# Designing a minibinder against a Pseudomonas DUF1652 protein

A surface that mixes greasy side chains with hydroxyls and charges poses a chemical problem: a binder must cover the nonpolar parts without leaving polar groups buried and unpartnered. The largely helical site on this DUF1652 domain-containing protein from Pseudomonas is such a surface.

Target sequence: MISPLELCQIIESAFLPTRCVCKIDGDGRMTVNLYPSQKGHASFFVDGIRVDTLSSSRVIANLVSELRLEFSKKGLPNHSMR

Starting minibinder, 87 residues: PKNRDEKIEEVFREILKELGIEVSEERVQLFINILKKEVKRLKEKGKKKKEIKDLLQFLILIVTGNNSVSDEEFDKYVEELYNAIFN

All structures and binding effects here come from evaluating computer-modelled interfaces, not from measurement. Each round changes the running best, initially the starting design, and is compared with it. Changed residues always belong to the binder.

## Round 1: I62->F

The starting design has no reliable placement on the target, so the contacts of I62, in helix 3, are unknown. What does an aromatic ring do here?

Prediction: Binding is reduced. The placement stays uncertain, leaving no contacts to explain why, and the change is dropped.

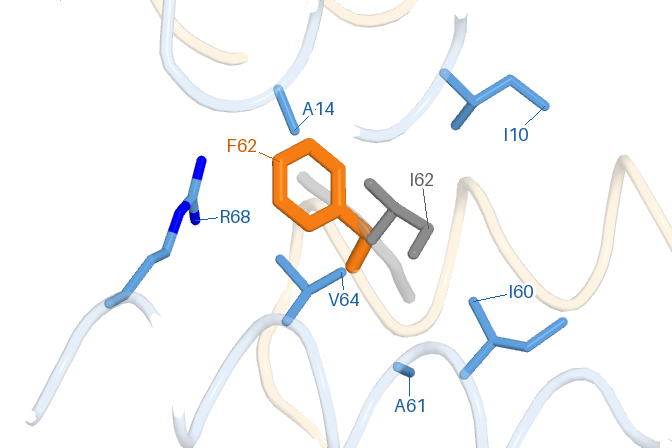
I62->F near target I10, A14 and V64, with the old side chain gray, the new one orange and target residues blue. In every panel, a dashed line is a polar contact in that particular model; some don't hold up in repeat predictions, and the text doesn't count them.

## Round 2: E26->R, R27->W, N67->R, V69->R

E26 and R27 lie in helix 2, N67 and V69 in a loop, all without known partners. How does a more positive surface with a tryptophan fare?

Prediction: The calculation disfavors it. No dependable complex emerges to suggest a reason, and the starting design stays.

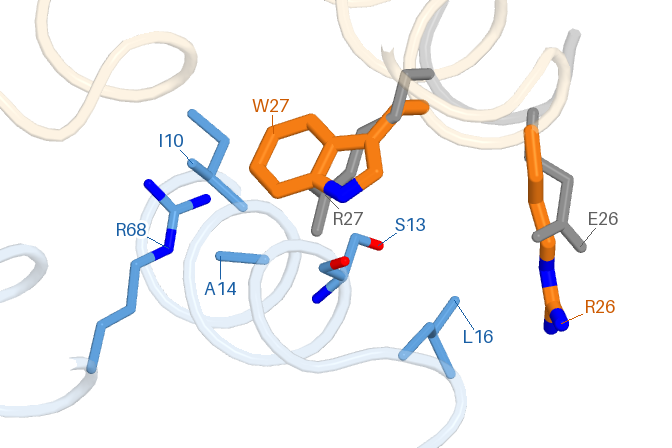
R27->W and E26->R near target A14, L16 and R68, with the old binder laid onto the new pose.

## Round 3: L30->S

L30, in helix 2, also has no established partner. What follows from making it small and polar?

Prediction: Binding is greatly improved, and this design becomes the running best. The binder now takes a defined position, with S30 hydrogen-bonded to target S13. Serine probably lets the helix approach closely while pairing with a hydroxyl that leucine cannot satisfy.

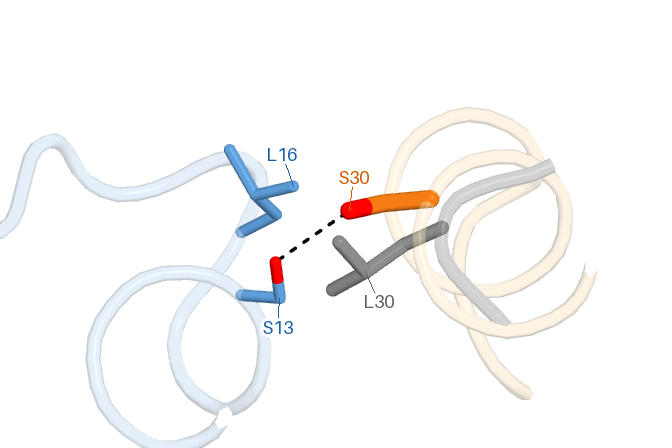
L30->S beside target S13 and L16, with the old binder laid onto the new pose.

## Round 4: T64->Y, S70->Q

T64 in helix 3 grazes target R68, and loop residue S70 grazes target R58. What do longer side chains do?

Prediction: Binding is essentially unchanged, so neither is kept. Y64 still only brushes R68, and Q70 finds no lasting partner. Binder I62 gains contact with target V64, but the changed positions seem peripheral.

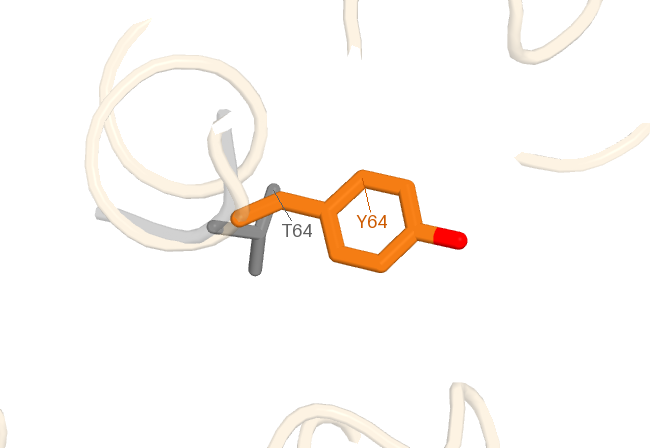
T64->Y, with no target residue close enough to be drawn.

## Round 5: S24->P, F58->L

Loop residue S24 rests against target P17, while F58 in helix 3 covers target I2, I10, S57 and I60. How do a rigid proline and a smaller hydrophobe fare?

Prediction: The modelled interaction gets stronger, and both carry forward. P24 still meets P17, and L58 retains S57 and I60. Binder D54 and Q57 now reach target S57, while I62 trades target I60 for V64. Leucine may seat the helix better, or proline may steady the loop; their effects cannot be separated.

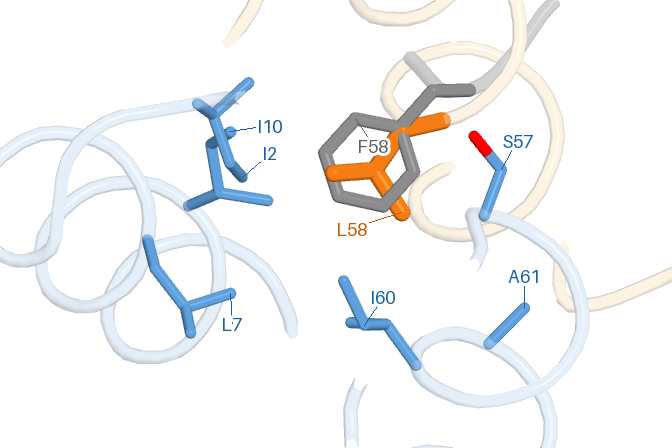
F58->L among target I2, I10, S57 and I60.

## Round 6: L55->A, L58->I, N67->K, S70->Y

In helix 3, L55 touches target I2, and L58 touches target S57 and I60. In the loop, N67 hydrogen-bonds to target R58, N62 and S65, and S70 brushes R58. What does replacing all four do?

Prediction: Binding is weaker, and the set is discarded. I58 adds I2, but A55 only skims I2 and I10, K67 loses the hydrogen bonds, and Y70 has no stable partner. The binder shifts, gaining contact at target S13 but losing some at L16 and P17. The smaller anchor and lost bonds may both contribute.

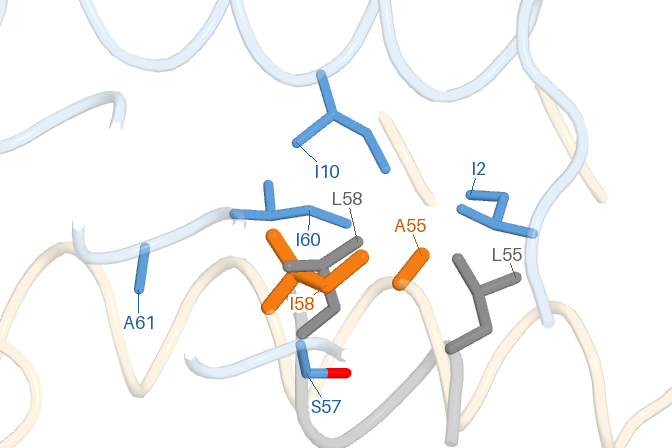
L58->I and L55->A near target I2, I10, S57 and I60.

## Round 7: R27->L, I62->F

R27 lies against target A14 and L16 and hydrogen-bonds to their backbone, despite the like charge of target R68 nearby. I62 contacts target I10, A14, A61 and V64, and its backbone bonds to R68. What happens with leucine and phenylalanine?

Prediction: The pair is disfavored by the calculation and dropped. F62 adds target I60, but L27 merely grazes L16, and binder P24 and E26 lose their hold around target P17. Leucine cannot replace arginine's hydrogen bonds, which may outweigh any relief of repulsion.

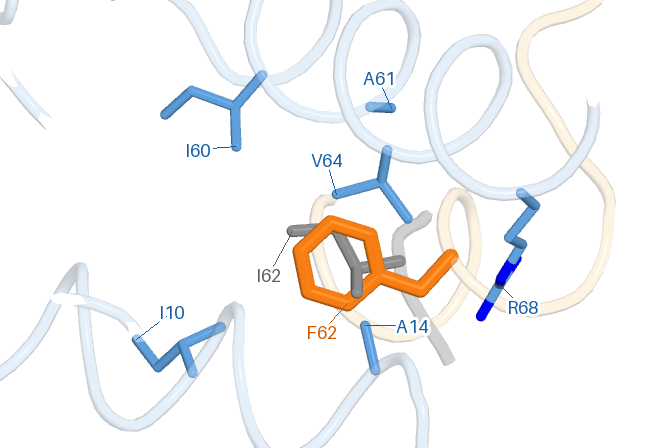
I62->F among target I10, A14, I60, A61 and V64.

## Round 8: F31->L, E38->K

In helix 2, F31 covers target I10, S13 and A14, and E38 sits against target E6. How do a smaller side chain and a reversed charge fare?

Prediction: Binding is improved, and both enter the running best. K38 forms a salt bridge with E6, while L31 keeps only S13. Binder L58 gains target I10 and A61. Turning repulsion into attraction is the likeliest reason, though neither change is tested alone.

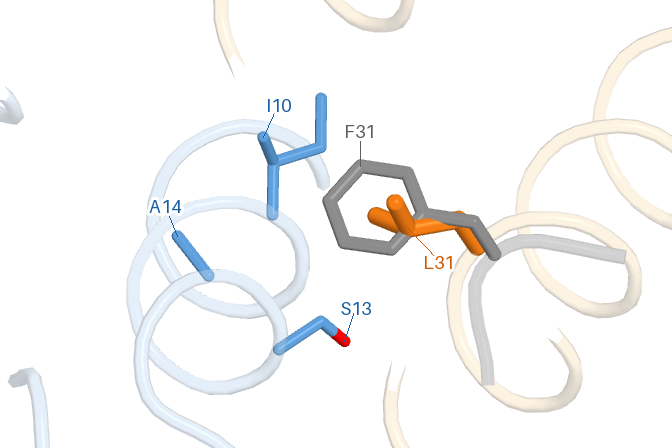
F31->L beside target I10, S13 and A14.

## Round 9: L31->N, I34->L, I62->E, G65->N

L31 touches target S13, and I34 in helix 2 touches target Q9 and I10. I62 meets target A14 and V64, and loop residue G65 skims target S65 and R68. What does a more polar interface do?

Prediction: The modelled interaction gets much weaker, and nothing is kept. Yet N31 hydrogen-bonds to S13, N65 bonds to S65 and R68, E62 forms a salt bridge with R68, and L34 keeps its predecessor's partners. The new bonds may not repay the cost of stripping water from polar groups beside a nonpolar patch. E62 also loses V64, and binder R27 loses target L16.

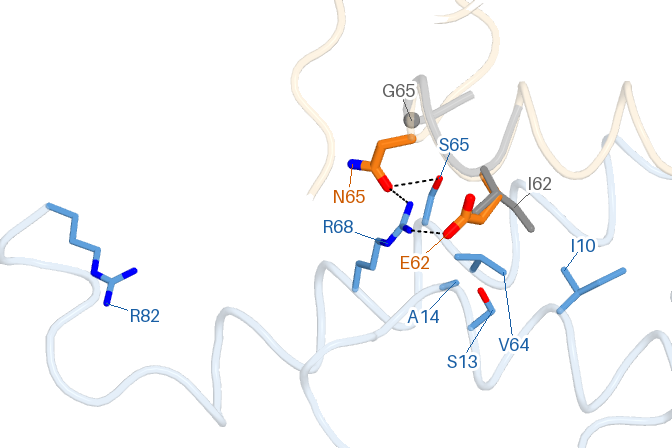
I62->E and G65->N near target A14, V64, S65 and R68.

## Round 10: R27->M, K38->W, L61->Y, G65->Q

R27 bonds to the backbone of target A14 and L16, and K38 pairs with target E6. L61 in helix 3 lies across target S57, R58 and A61, while G65 skims target S65 and R68. How does this set compare?

Prediction: It is predicted to weaken binding and is set aside. W38 reaches target I2, Y61 adds a hydrogen bond to R58, and Q65 stays marginal. However, M27 retains only A14, and the salt bridge at 38 disappears. The lost polar links plausibly outweigh the gains.

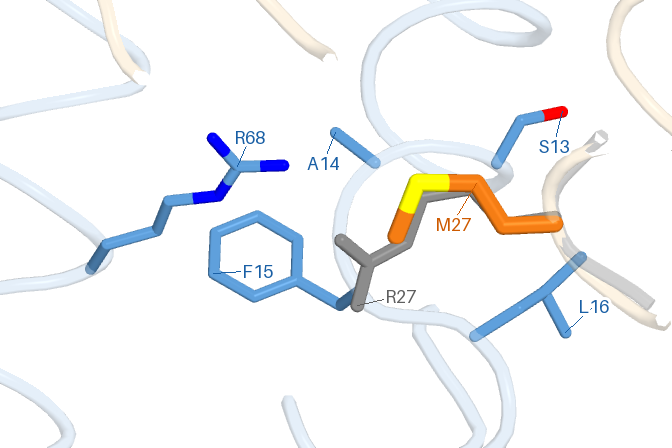
R27->M near target A14, L16 and R68.

## Round 11: L31->Y, E44->K, K49->E, L56->A

L31 touches target S13, whereas E44 in helix 2 and K49 and L56 in helix 3 have no lasting partners on the target. What comes of changing them together?

Prediction: Binding is stronger, and all four carry forward. Y31 spans target S13 and A14, while the others remain off the interface. Binder L55 gains target I2, I62 trades target A14 for A61, and R27 loses its bond to A14. Tyrosine's wider coverage may help, but indirect effects of the other changes remain possible.

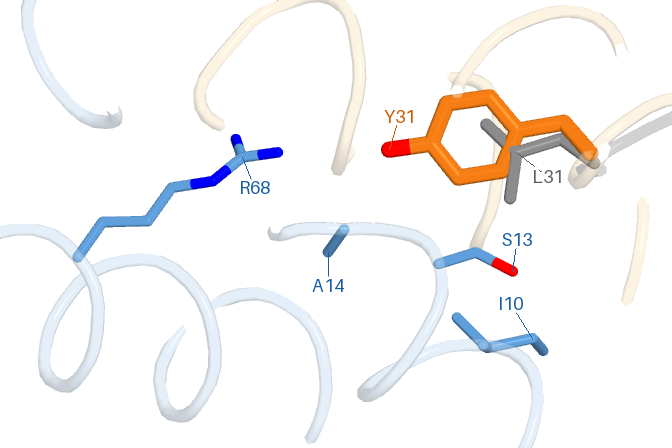
L31->Y beside target I10, S13, A14 and R68.

## Round 12: R27->A, K36->I, R41->E, I62->V

R27 contacts target A14 and bonds to the L16 backbone. Also in helix 2, K36 is unpartnered and R41 forms a salt bridge with target E6. I62 touches target A61. What is the combined effect?

Prediction: Binding is reduced, so the running best stands. A27 only brushes target S13 and L16, and E41 confronts E6 with a like charge; both are plausible costs. I36 stays unpartnered, and V62 meets target V64 and R68.

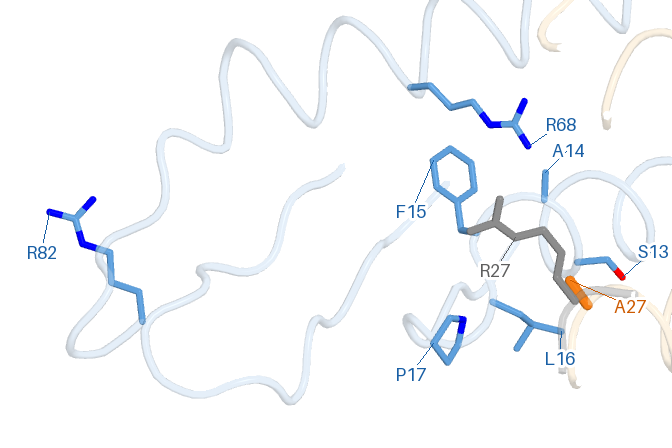
R27->A near target S13, A14, L16 and R68.

## Round 13: Y31->F

Y31 lies over target S13 and A14. What happens when its hydroxyl is removed?

Prediction: The modelled interaction gets weaker, and tyrosine stays. F31 touches the same residues, so local contacts do not explain the result. Farther away, binder D54 and L55 lose target M1 and I2, although R27 regains its bond to A14. The hydroxyl may subtly influence how the binder sits.

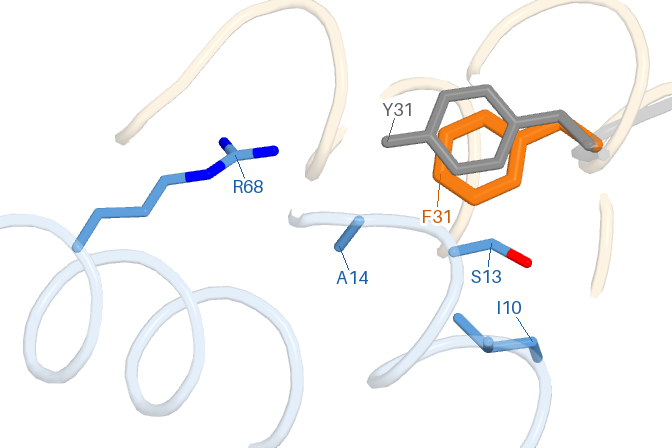
Y31->F beside target I10, S13, A14 and R68.

## Round 14: E26->P, L55->V

E26 rests on target L16 and P17, and L55 on target I2. How do proline and valine serve here?

Prediction: The calculation disfavors the pair, and both are dropped. P26 keeps only L16, and V55 just grazes target I2, E6 and I10. Like alanine earlier, valine may be too short at 55, and proline may also disturb helix 2.

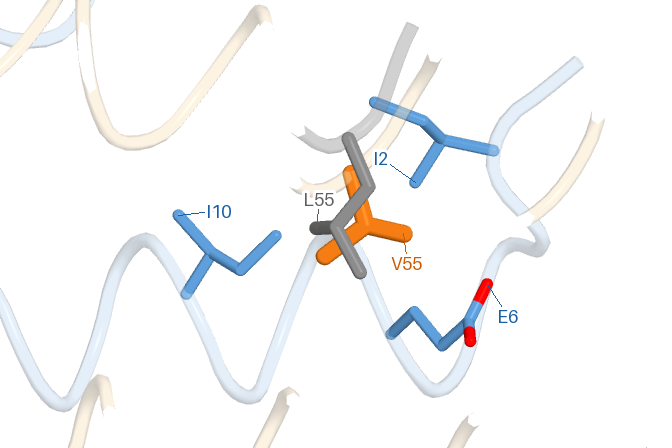
L55->V near target I2, E6 and I10.

## Round 15: S30->Y, L61->Q, T64->F, N66->W

S30 hydrogen-bonds to target S13, L61 covers target S57, R58 and A61, and T64 brushes target R82. Loop residue N66 bonds to target R58 and N62. What do three aromatics and a glutamine do?

Prediction: Binding is far weaker, and the set is rejected. The binder no longer has a reliable placement. Bulk at 30 is a suspect, given the earlier behavior of leucine, but the changes at 61 and 66 could also be responsible.

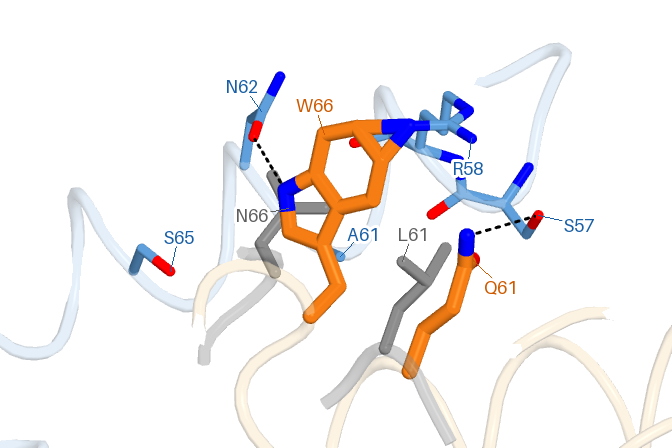
L61->Q and N66->W near target S57, R58, A61 and N62.

## Round 16: I85->V

I85, in helix 4, makes no sustained contact with the target. Does trimming it matter?

Prediction: Binding is about the same, and the change is not kept. V85 is also away from the interface, which probably explains the indifference.

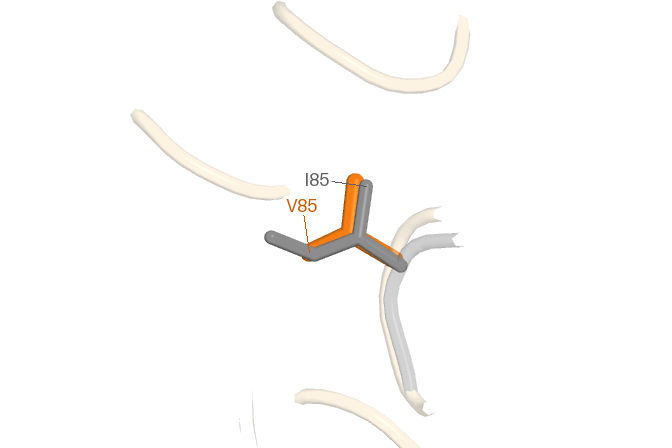
I85->V, with no target residue close enough to be drawn.

## Round 17: N67->P

N67 now only brushes target R82. What does stiffening its loop do?

Prediction: Binding is effectively unchanged, and the running best stays. P67 grazes target R58, and binder Y31 gains a hydrogen bond to target R68 without evident benefit. Position 67 appears peripheral in this arrangement.

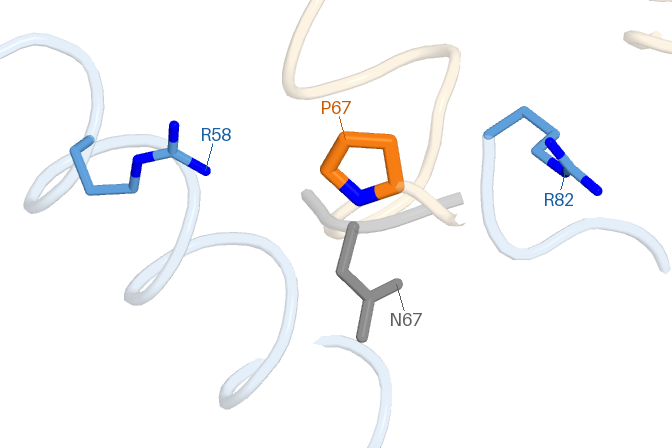
N67->P near target R58 and R82.

## The resulting design

The overall best comes from round 11. Its interface is modelled with confidence, and its predicted binding is far stronger than that of the start. It carries S24->P, L30->S, F31->Y, E38->K, E44->K, K49->E, L56->A and F58->L.

Final sequence: PKNRDEKIEEVFREILKELGIEVPEERVQSYINILKKKVKRLKKKGKKEKEIKDLAQLLILIVTGNNSVSDEEFDKYVEELYNAIFN

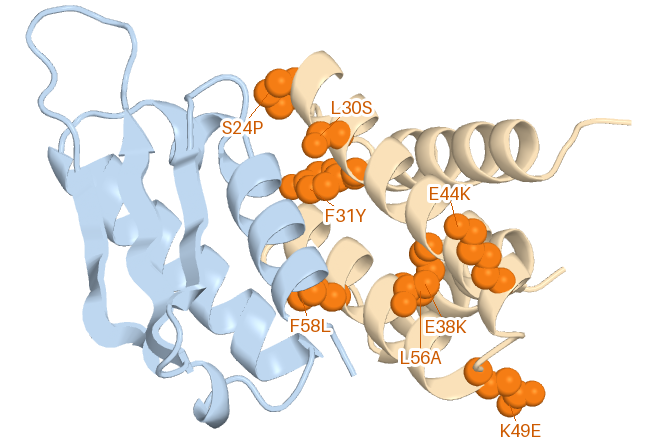
The whole final complex, with the target pale blue, the binder pale orange and side chains that differ from the start as orange spheres.

## What this target wants from a binder

The predictions favor an interface carried by binder helices 2 and 3. Single changes give the clearest evidence: a small polar serine at 30 to pair with target S13, and tyrosine over phenylalanine at 31, covering S13 and A14.

Grouped changes and modelled contacts support the rest less directly. The calculation favors positive side chains at 38 and 41 facing target E6, and arginine at 27 to bond with the target backbone at L16. It favors aliphatic residues at binder 34, 55, 58, 61 and 62 over the patch around target I2, I10, I60 and A61. At the edges, binder P24 and E26 meet target P17, and N66 bonds to target R58 and N62.

The predictions argue against bulk at 30, acids facing E6, replacing R27, shortening L55 and making the hydrophobic contacts polar, even when new hydrogen bonds appear.